Tuning a minibinder against a phage protein

The starting design is a helical minibinder of 94 residues that lays its fourth helix against the strands and loops of its target, a phage protein. All structures and binding effects described here are computed, and would need experiments to confirm them.

Target: MEQLTIFDVMDETKNKLYEVLEKNGLDYKIHKYYLYSDYEGAVQYYYIRTTDNTIIDLCISDFPEIFAIHKGFRDKQIRKINNWNL

Starting binder: GEDVLDELEERVRELRAEGKERFARRAQRVIDAAKKSPELYRYFQRMAEKFSRLYSKIGLSPAEKRRKVLLEVIARGERIIDFVKSGASLSDFQ

Computed backbone of the complex, before any changes:
Amino acid sequence: MEQLTIFDVMDETKNKLYEVLEKNGLDYKIHKYYLYSDYEGAVQYYYIRTTDNTIIDLCISDFPEIFAIHKGFRDKQIRKINNWNL
Amino acid sequence: GEDVLDELEERVRELRAEGKERFARRAQRVIDAAKKSPELYRYFQRMAEKFSRLYSKIGLSPAEKRRKVLLEVIARGERIIDFVKSGASLSDFQ
């Protein structure tokens, strides 16, 4: 189910998110993502849900950063993210 | 060096002159927090200095570098303020 599809390849945002993950040495597969904050299109904050149910909090900007990686036991935080996007 | 509060206040005036009132209010949140918390003020000052160093290596005009530095401070500052308001400390955020 978590194979790349033609629509995944065409998703420029997903490609940018993968680029940030790769530069940080992270080999996660993105299931879904949610833009939760945007500053003039120049700094954009995302939550990522990975195929192994990891939540990654990061930004895309001129200097991207991984803020946090949460595995599986923060139910309230995960439900909040699910309500937003998934 | 340059005081992050002075820079942010000037940025707010610029945003309002451009009609970007919602972004100006978001920047004002960062200013207000720094005025109430010396810890946040020092953190935002260090953040501005960090991004100034990072942008010094990028081929942009000085005005564009300053704008981008302040944009980073506002964006990340608002995130930290929300984190602190949830009851976490700054050390927990980092």

Helix 4 meets target Tyr39, Val43, Tyr45 and Phe67, while helix 2 reaches target Tyr39 and Glu40, and helix 3 covers target Phe63. Binder arginines and lysines pair with target Glu40, Asp57, Asp62 and Glu65. Every mutation is made in the binder, on the best design so far, called the current lead.

Lys68 in helix 4 forms a salt bridge with target Asp62. Is a colleague right to expect weaker binding from p.Lys68Thr?

Result: Yes, predicted binding is weaker. Threonine hardly reaches target Asp62, and binder Arg67 loses its bridge to target Glu40. A short, neutral side chain probably cannot replace the charge pair.

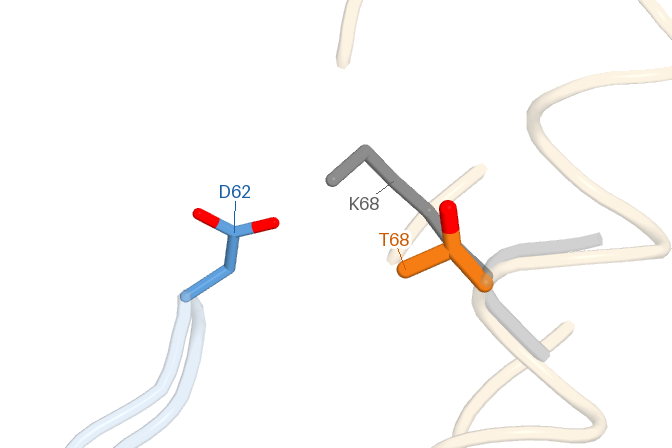
The p.Lys68Thr site and target Asp62, with the old side chain gray, the new one orange and the target blue. These views use one predicted model apiece and draw its polar contacts as dashes; a bond that most other predictions lack is treated as absent in the text.

Loop residue Lys20 pairs with target Glu40, while Arg76 in helix 4 pairs with target Glu65 and hydrogen-bonds to target Tyr45, Ser61 and Phe63. Would you regret ordering p.Lys20His with p.Arg76Gln?

Result: Probably, as predicted binding is far worse, with no reliable placement on the target. Removing two positive charges from an acidic site may be responsible, though their effects cannot be separated.

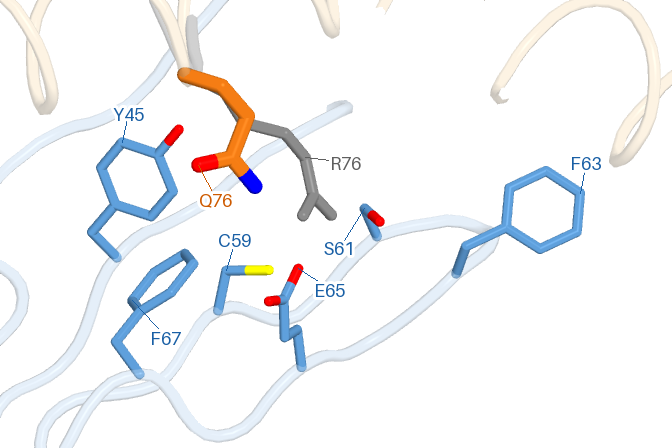
The p.Arg76Gln site overlaid on the earlier pose, with target Tyr45, Ser61, Phe63 and Glu65.

Arg26 in helix 2 rests on target Tyr39 and hydrogen-bonds to target Ser37, Tyr39 and the Asp38 backbone. Binder Pro62 in helix 4 has no lasting contact. How do p.Arg26Lys and p.Pro62Ala alter the interaction?

Result: The modelled interaction is enhanced, and this variant becomes the current lead. Lys26 keeps only the packing, and binder Arg76 loses its bond to target Ser61, so contacts do not explain the gain. Alanine may suit the helix better, but neither mutation is tested alone.

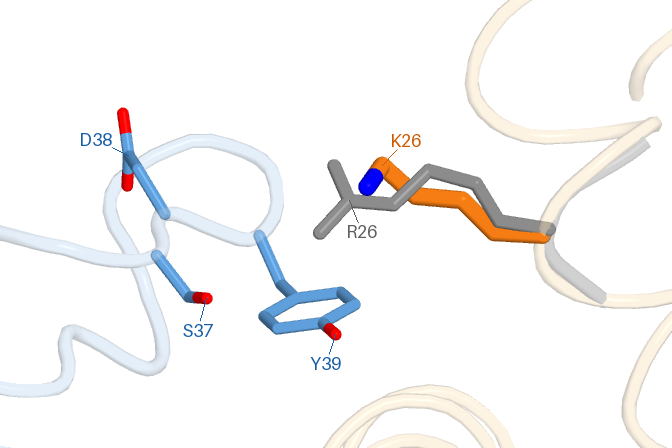
The p.Arg26Lys site with target Ser37, Asp38 and Tyr39.

Ala75 in helix 4 sits against target Tyr39 and Val43, its backbone hydrogen-bonded to target Tyr45. Is it true that p.Ala75Gln is predicted to bind more poorly?

Result: Yes, far more poorly, and no dependable pose emerges. There is probably too little room for glutamine where the helix lies so close.

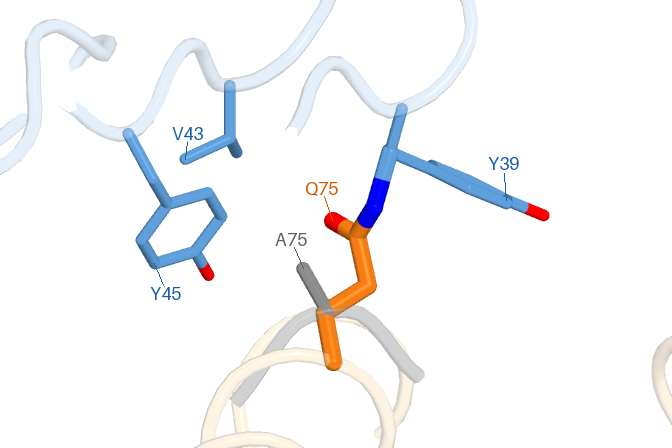
The p.Ala75Gln site with target Tyr39, Val43 and Tyr45.

Phe23 in helix 2 leans on target Tyr39 and Glu40. Would p.Phe23His be an order to regret?

Result: Not really, since predicted binding is about the same, and the lead stays. Histidine touches only target Glu40, while binder Lys26 gains a hydrogen bond to the target Asp38 backbone, perhaps offsetting the lost packing.

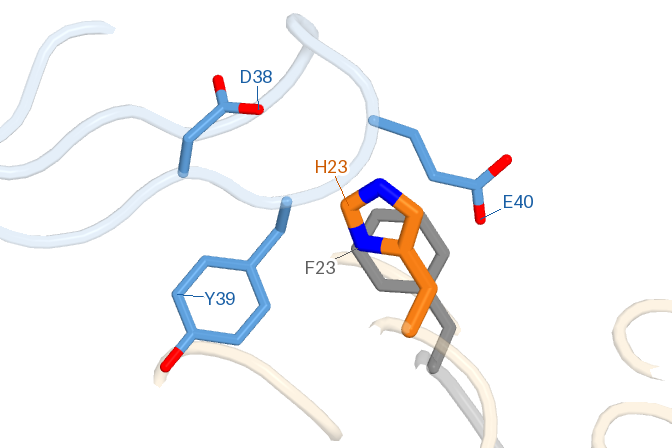
The p.Phe23His site with target Asp38, Tyr39 and Glu40.

Binder Lys26 lies against target Tyr39. What does p.Lys26Met do to the interaction?

Result: The computed interaction is diminished. Methionine still touches the ring, but the binder shifts, gaining contacts through Arg76 and Arg79 and losing packing through Glu72 and Glu78. The positive charge shared by lysine and arginine may help near this acidic stretch.

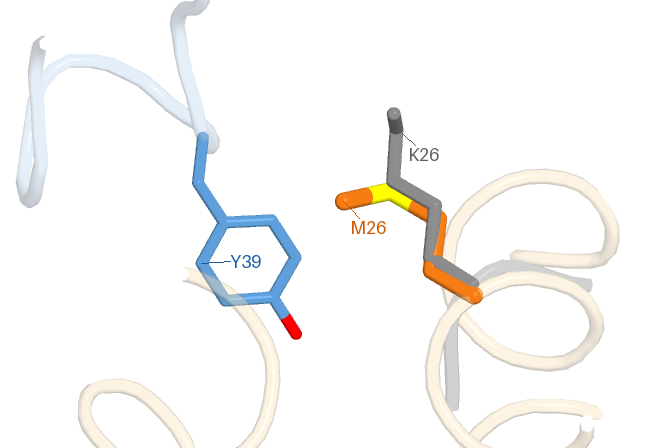
The p.Lys26Met site with target Tyr39.

In helix 4, Leu71 touches target Tyr39 and Glu40, and binder Ile74 touches the same tyrosine. A colleague expects p.Leu71Glu with p.Ile74Val to weaken binding; do you agree?

Result: Your colleague matches the prediction, which is far worse and yields no trustworthy pose. The new carboxylate may repel target Glu40, and the smaller valine may also cost packing.

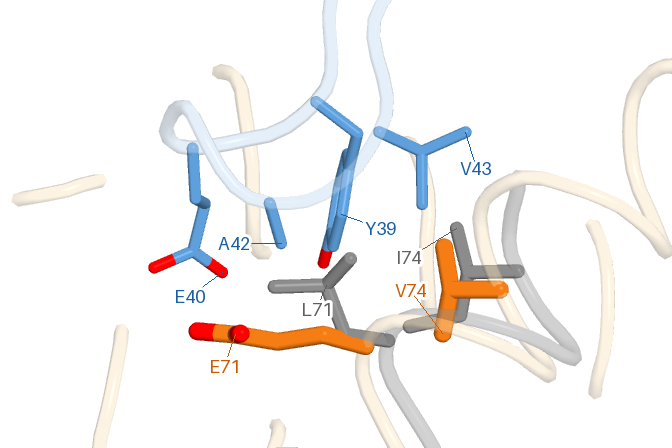
The p.Leu71Glu and p.Ile74Val sites with target Tyr39, Glu40, Ala42 and Val43.

Leu54 in helix 3 contacts target Phe63, and Glu78 in helix 4 both touches and hydrogen-bonds to target Tyr39. Would you regret p.Leu54Ile with p.Glu78Lys?

Result: Probably, because predicted binding falls sharply and the docking is uncertain. Lysine cannot accept a hydrogen bond from tyrosine, a plausible cause, although isoleucine may contribute.

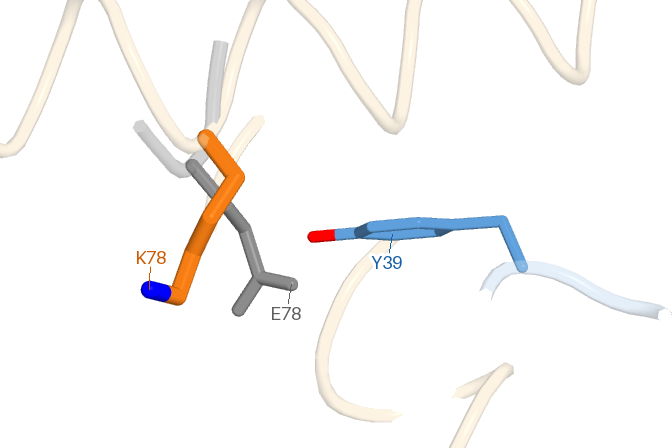
The p.Glu78Lys site with target Tyr39.

Binder Phe23 meets target Tyr39 and Glu40, and binder Leu54 meets target Phe63. How do p.Phe23Trp and p.Leu54Val change the interaction?

Result: It is predicted to be greatly diminished. Both positions change partners, tryptophan to target Phe63 and valine to target Val43, while binder Leu71 and Glu72 lose packing. Enlarging one side chain while shrinking the other may spoil the fit.

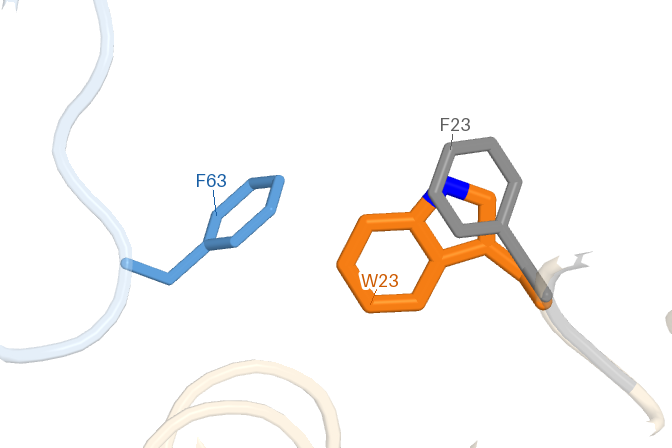
The p.Phe23Trp site with target Phe63, the old binder overlaid on the new pose.

Binder Leu54 rests on target Phe63, and binder Ala75 meets target Tyr39, Val43 and Tyr45. Does p.Leu54Ile with p.Ala75Met bind more poorly, as a colleague suspects?

Result: Yes, by a wide computed margin, with no convincing pose. Methionine probably crowds the target, though isoleucine is never tested alone and could share the blame.

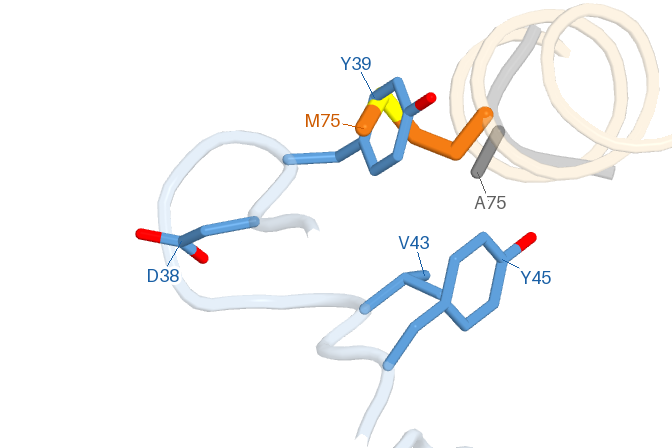
The p.Ala75Met site overlaid on the earlier pose, with target Asp38, Tyr39, Val43 and Tyr45.

Ala34 in helix 2 makes no persistent contact with the target. Is p.Ala34Gly something you would regret ordering?

Result: No, predicted binding improves, and this becomes the current lead. Glycine makes no steady contact either, and hydrogen bonds to target Ser61 and the Phe63 backbone disappear. The contacts leave this gain unexplained.

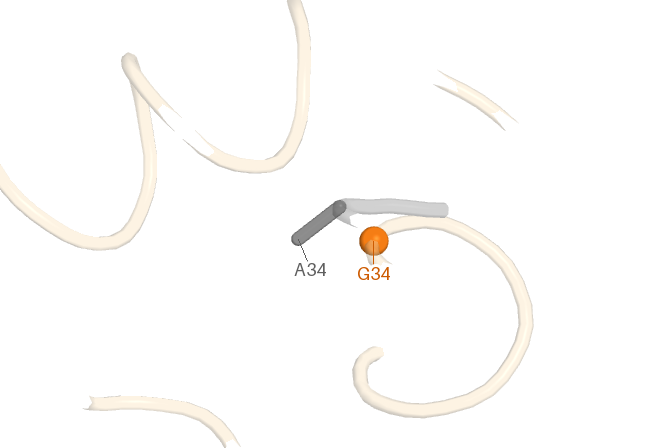
The p.Ala34Gly site, with no target residue near enough to draw.

Tyr55 in helix 3 hydrogen-bonds to target Asp62 and lies against both it and target Phe63. How does p.Tyr55Leu affect the interaction?

Result: The modelled interaction weakens. Leucine keeps only the contact with target Phe63, and binder Ile58 loses its hold on that ring, although binder Lys68 and Glu72 gain contacts. Tyrosine likely suits this loop by offering both a ring and a hydroxyl.

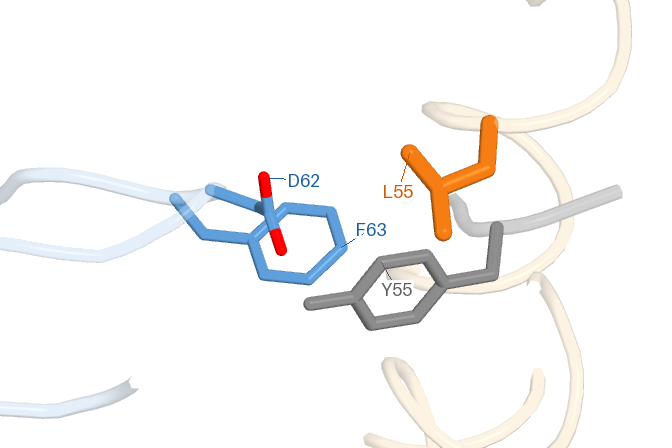
The p.Tyr55Leu site with target Asp62 and Phe63.

Binder Glu78 bonds to target Tyr39, while its neighbour Arg79 pairs with target Asp57 and lies on target Tyr45 and Phe67. Is a colleague right that p.Glu78Val with p.Arg79Phe reduces binding?

Result: Yes, predicted binding is much weaker, and the pose moves. Valine only grazes target Tyr39, and phenylalanine touches arginine's three partners without forming a salt bridge. Packing alone apparently cannot replace the polar links.

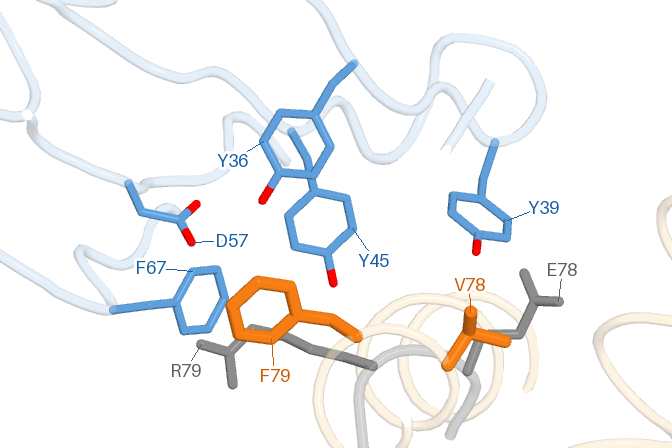
The p.Arg79Phe and p.Glu78Val sites with target Tyr36, Tyr39, Tyr45, Asp57 and Phe67.

In the current lead, Ala75 nestles among target Tyr39, Val43 and Tyr45. Would you regret ordering p.Ala75Gln in this background?

Result: Probably, as predicted binding is again far worse, without a credible pose. The same outcome on two leads supports the idea that space here is tight.

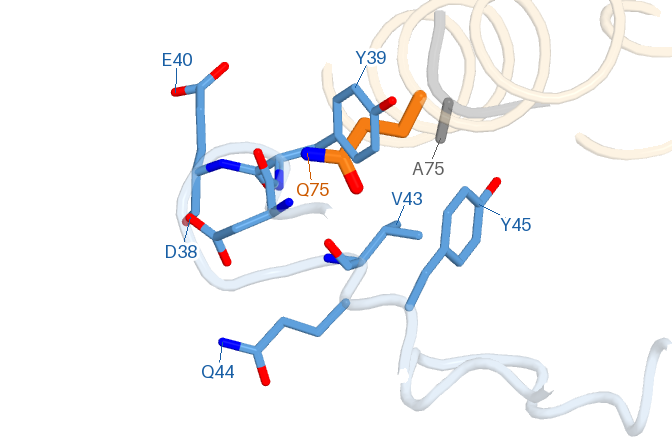
The p.Ala75Gln site overlaid on the earlier pose, with target residues including Tyr39, Val43 and Tyr45.

Binder Arg76 pairs with target Glu65, touches target Phe67 and bonds through its backbone to target Tyr45. Binder Glu78 holds target Tyr39. What do p.Arg76Leu and p.Glu78Pro do to the interaction?

Result: The computed interaction is greatly diminished, and the binder cannot be placed reliably. Both polar side chains are gone, and proline may also distort helix 4.

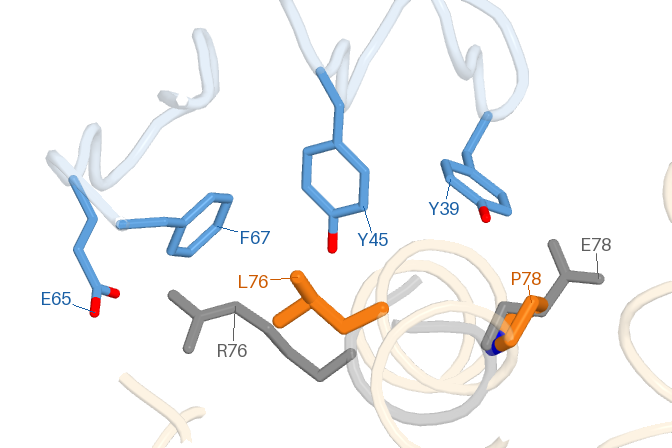
The p.Arg76Leu and p.Glu78Pro sites overlaid on the earlier pose, with target Tyr39, Tyr45, Glu65 and Phe67.

Binder Glu78 offers target Tyr39 both packing and a hydrogen bond. Is it true that p.Glu78Asn alone weakens binding?

Result: Yes, the predicted loss is large. Asparagine scarcely reaches the tyrosine, the pose shifts, and binder Leu71, Glu72 and Arg76 lose packing despite new hydrogen bonds nearby. This isolates position 78 and suggests that glutamate's length, charge or both matter.

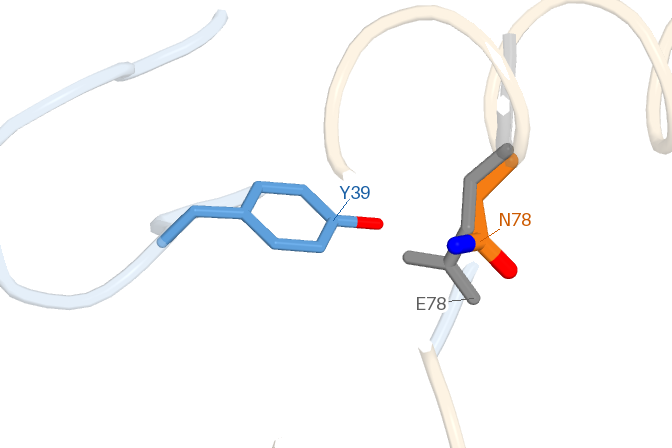
The p.Glu78Asn site with target Tyr39.

Binder Ala75 touches target Tyr39, Val43 and Tyr45, and binder Glu78 bonds to the first of these. Would you regret p.Ala75Ser with p.Glu78Leu?

Result: Probably, since modelled binding is far worse. Serine keeps alanine's packing and hydrogen-bonds to target Tyr45, while leucine touches target Tyr39 without bonding, and binder Leu71, Glu72 and Ile74 lose contacts. Given the asparagine variant, losing glutamate is a likely cause, though serine may add to it.

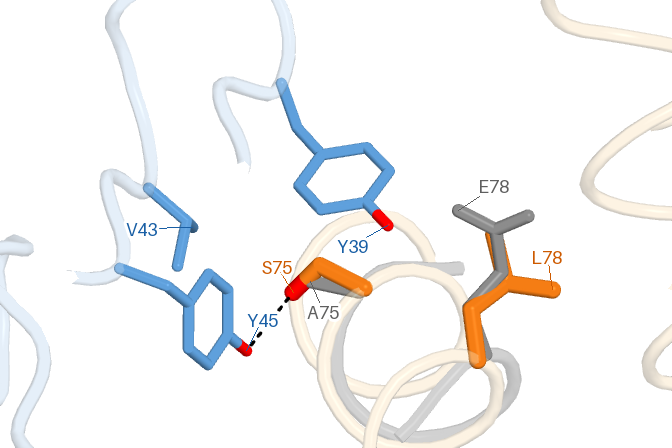
The p.Ala75Ser and p.Glu78Leu sites with target Tyr39, Val43 and Tyr45.

Binder Leu71 contacts target Tyr39, Glu40, Ala42 and Val43, whereas Leu90, in a binder loop, has no regular target partner. How do p.Leu71Ala and p.Leu90Met alter the interaction?

Result: The predicted interaction is enhanced, making this the current lead. Ala71 only brushes the target, and Met90 makes no steady contact. New hydrogen bonds join binder Arg67, Glu72 and Arg79 to the target's Glu40 backbone, Ser61 and Tyr36, respectively. A smaller residue may let helix 4 settle, but the credit belongs to the pair.

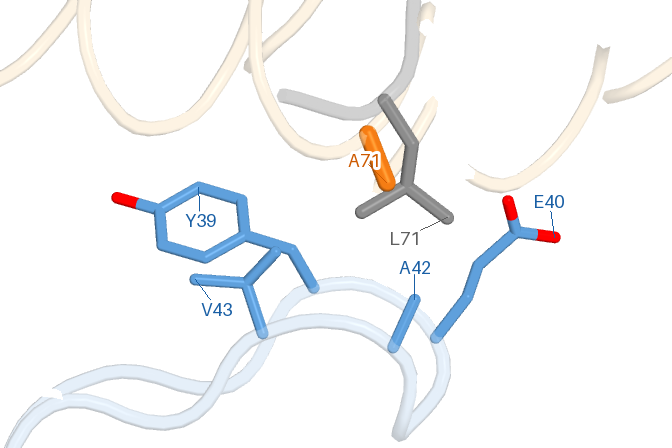
The p.Leu71Ala site with target Tyr39, Glu40, Ala42 and Val43.

Glu21 in helix 2 has no stable target contact, and binder Leu54 touches target Phe63. Is a colleague right to expect poorer binding from p.Glu21Thr with p.Leu54Arg?

Result: No, predicted binding is comparable, and the lead is unchanged. Threonine finds no steady partner, while arginine still rests on target Phe63, probably using its hydrocarbon stem much as leucine does.

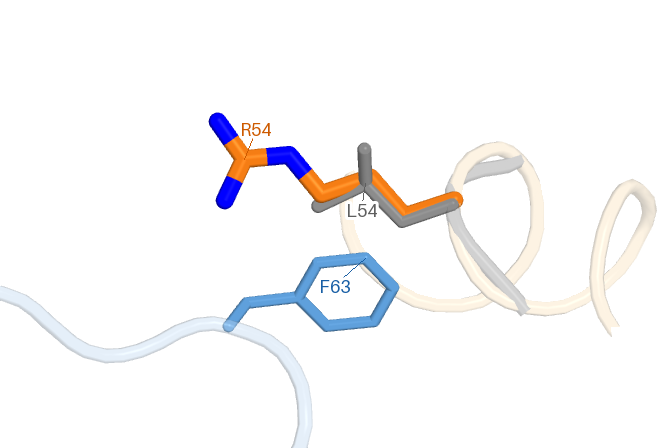
The p.Leu54Arg site with target Phe63.

The best design overall carries p.Arg26Lys, p.Ala34Gly, p.Pro62Ala, p.Leu71Ala and p.Leu90Met. It is predicted to bind far better than the start, with a confidently modelled interface.

Final binder: GEDVLDELEERVRELRAEGKERFARKAQRVIDAGKKSPELYRYFQRMAEKFSRLYSKIGLSAAEKRRKVLAEVIARGERIIDFVKSGASMSDFQ

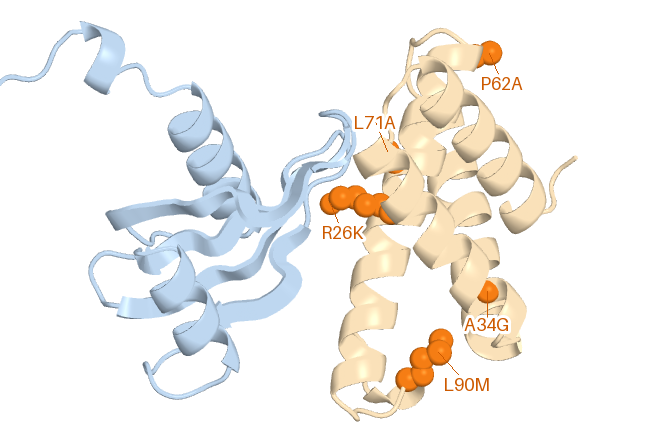
The final complex, with the target pale blue, the binder pale orange and side chains that differ from the start as orange spheres.

The predictions favor an interface carried by helix 4, with a small alanine at 75 against target Tyr39, Val43 and Tyr45, and a glutamate at 78 that hydrogen-bonds to target Tyr39. They also favor lysine over threonine at binder position 68 and tyrosine over leucine at 55, both facing target Asp62, and lysine over methionine at 26. Paired mutations suggest, less directly, alanine at 71 and positive side chains at 20, 76 and 79 to meet the target's acids.

Binder position 23 tolerates histidine, and 54 can cover target Phe63 with leucine or arginine. Positions without steady contacts deserve attention too, since every predicted gain includes one. The changes to avoid are bulk at 75, replacing Glu78, removing salt bridges and, more tentatively, adding negative charge at 71 beside target Glu40.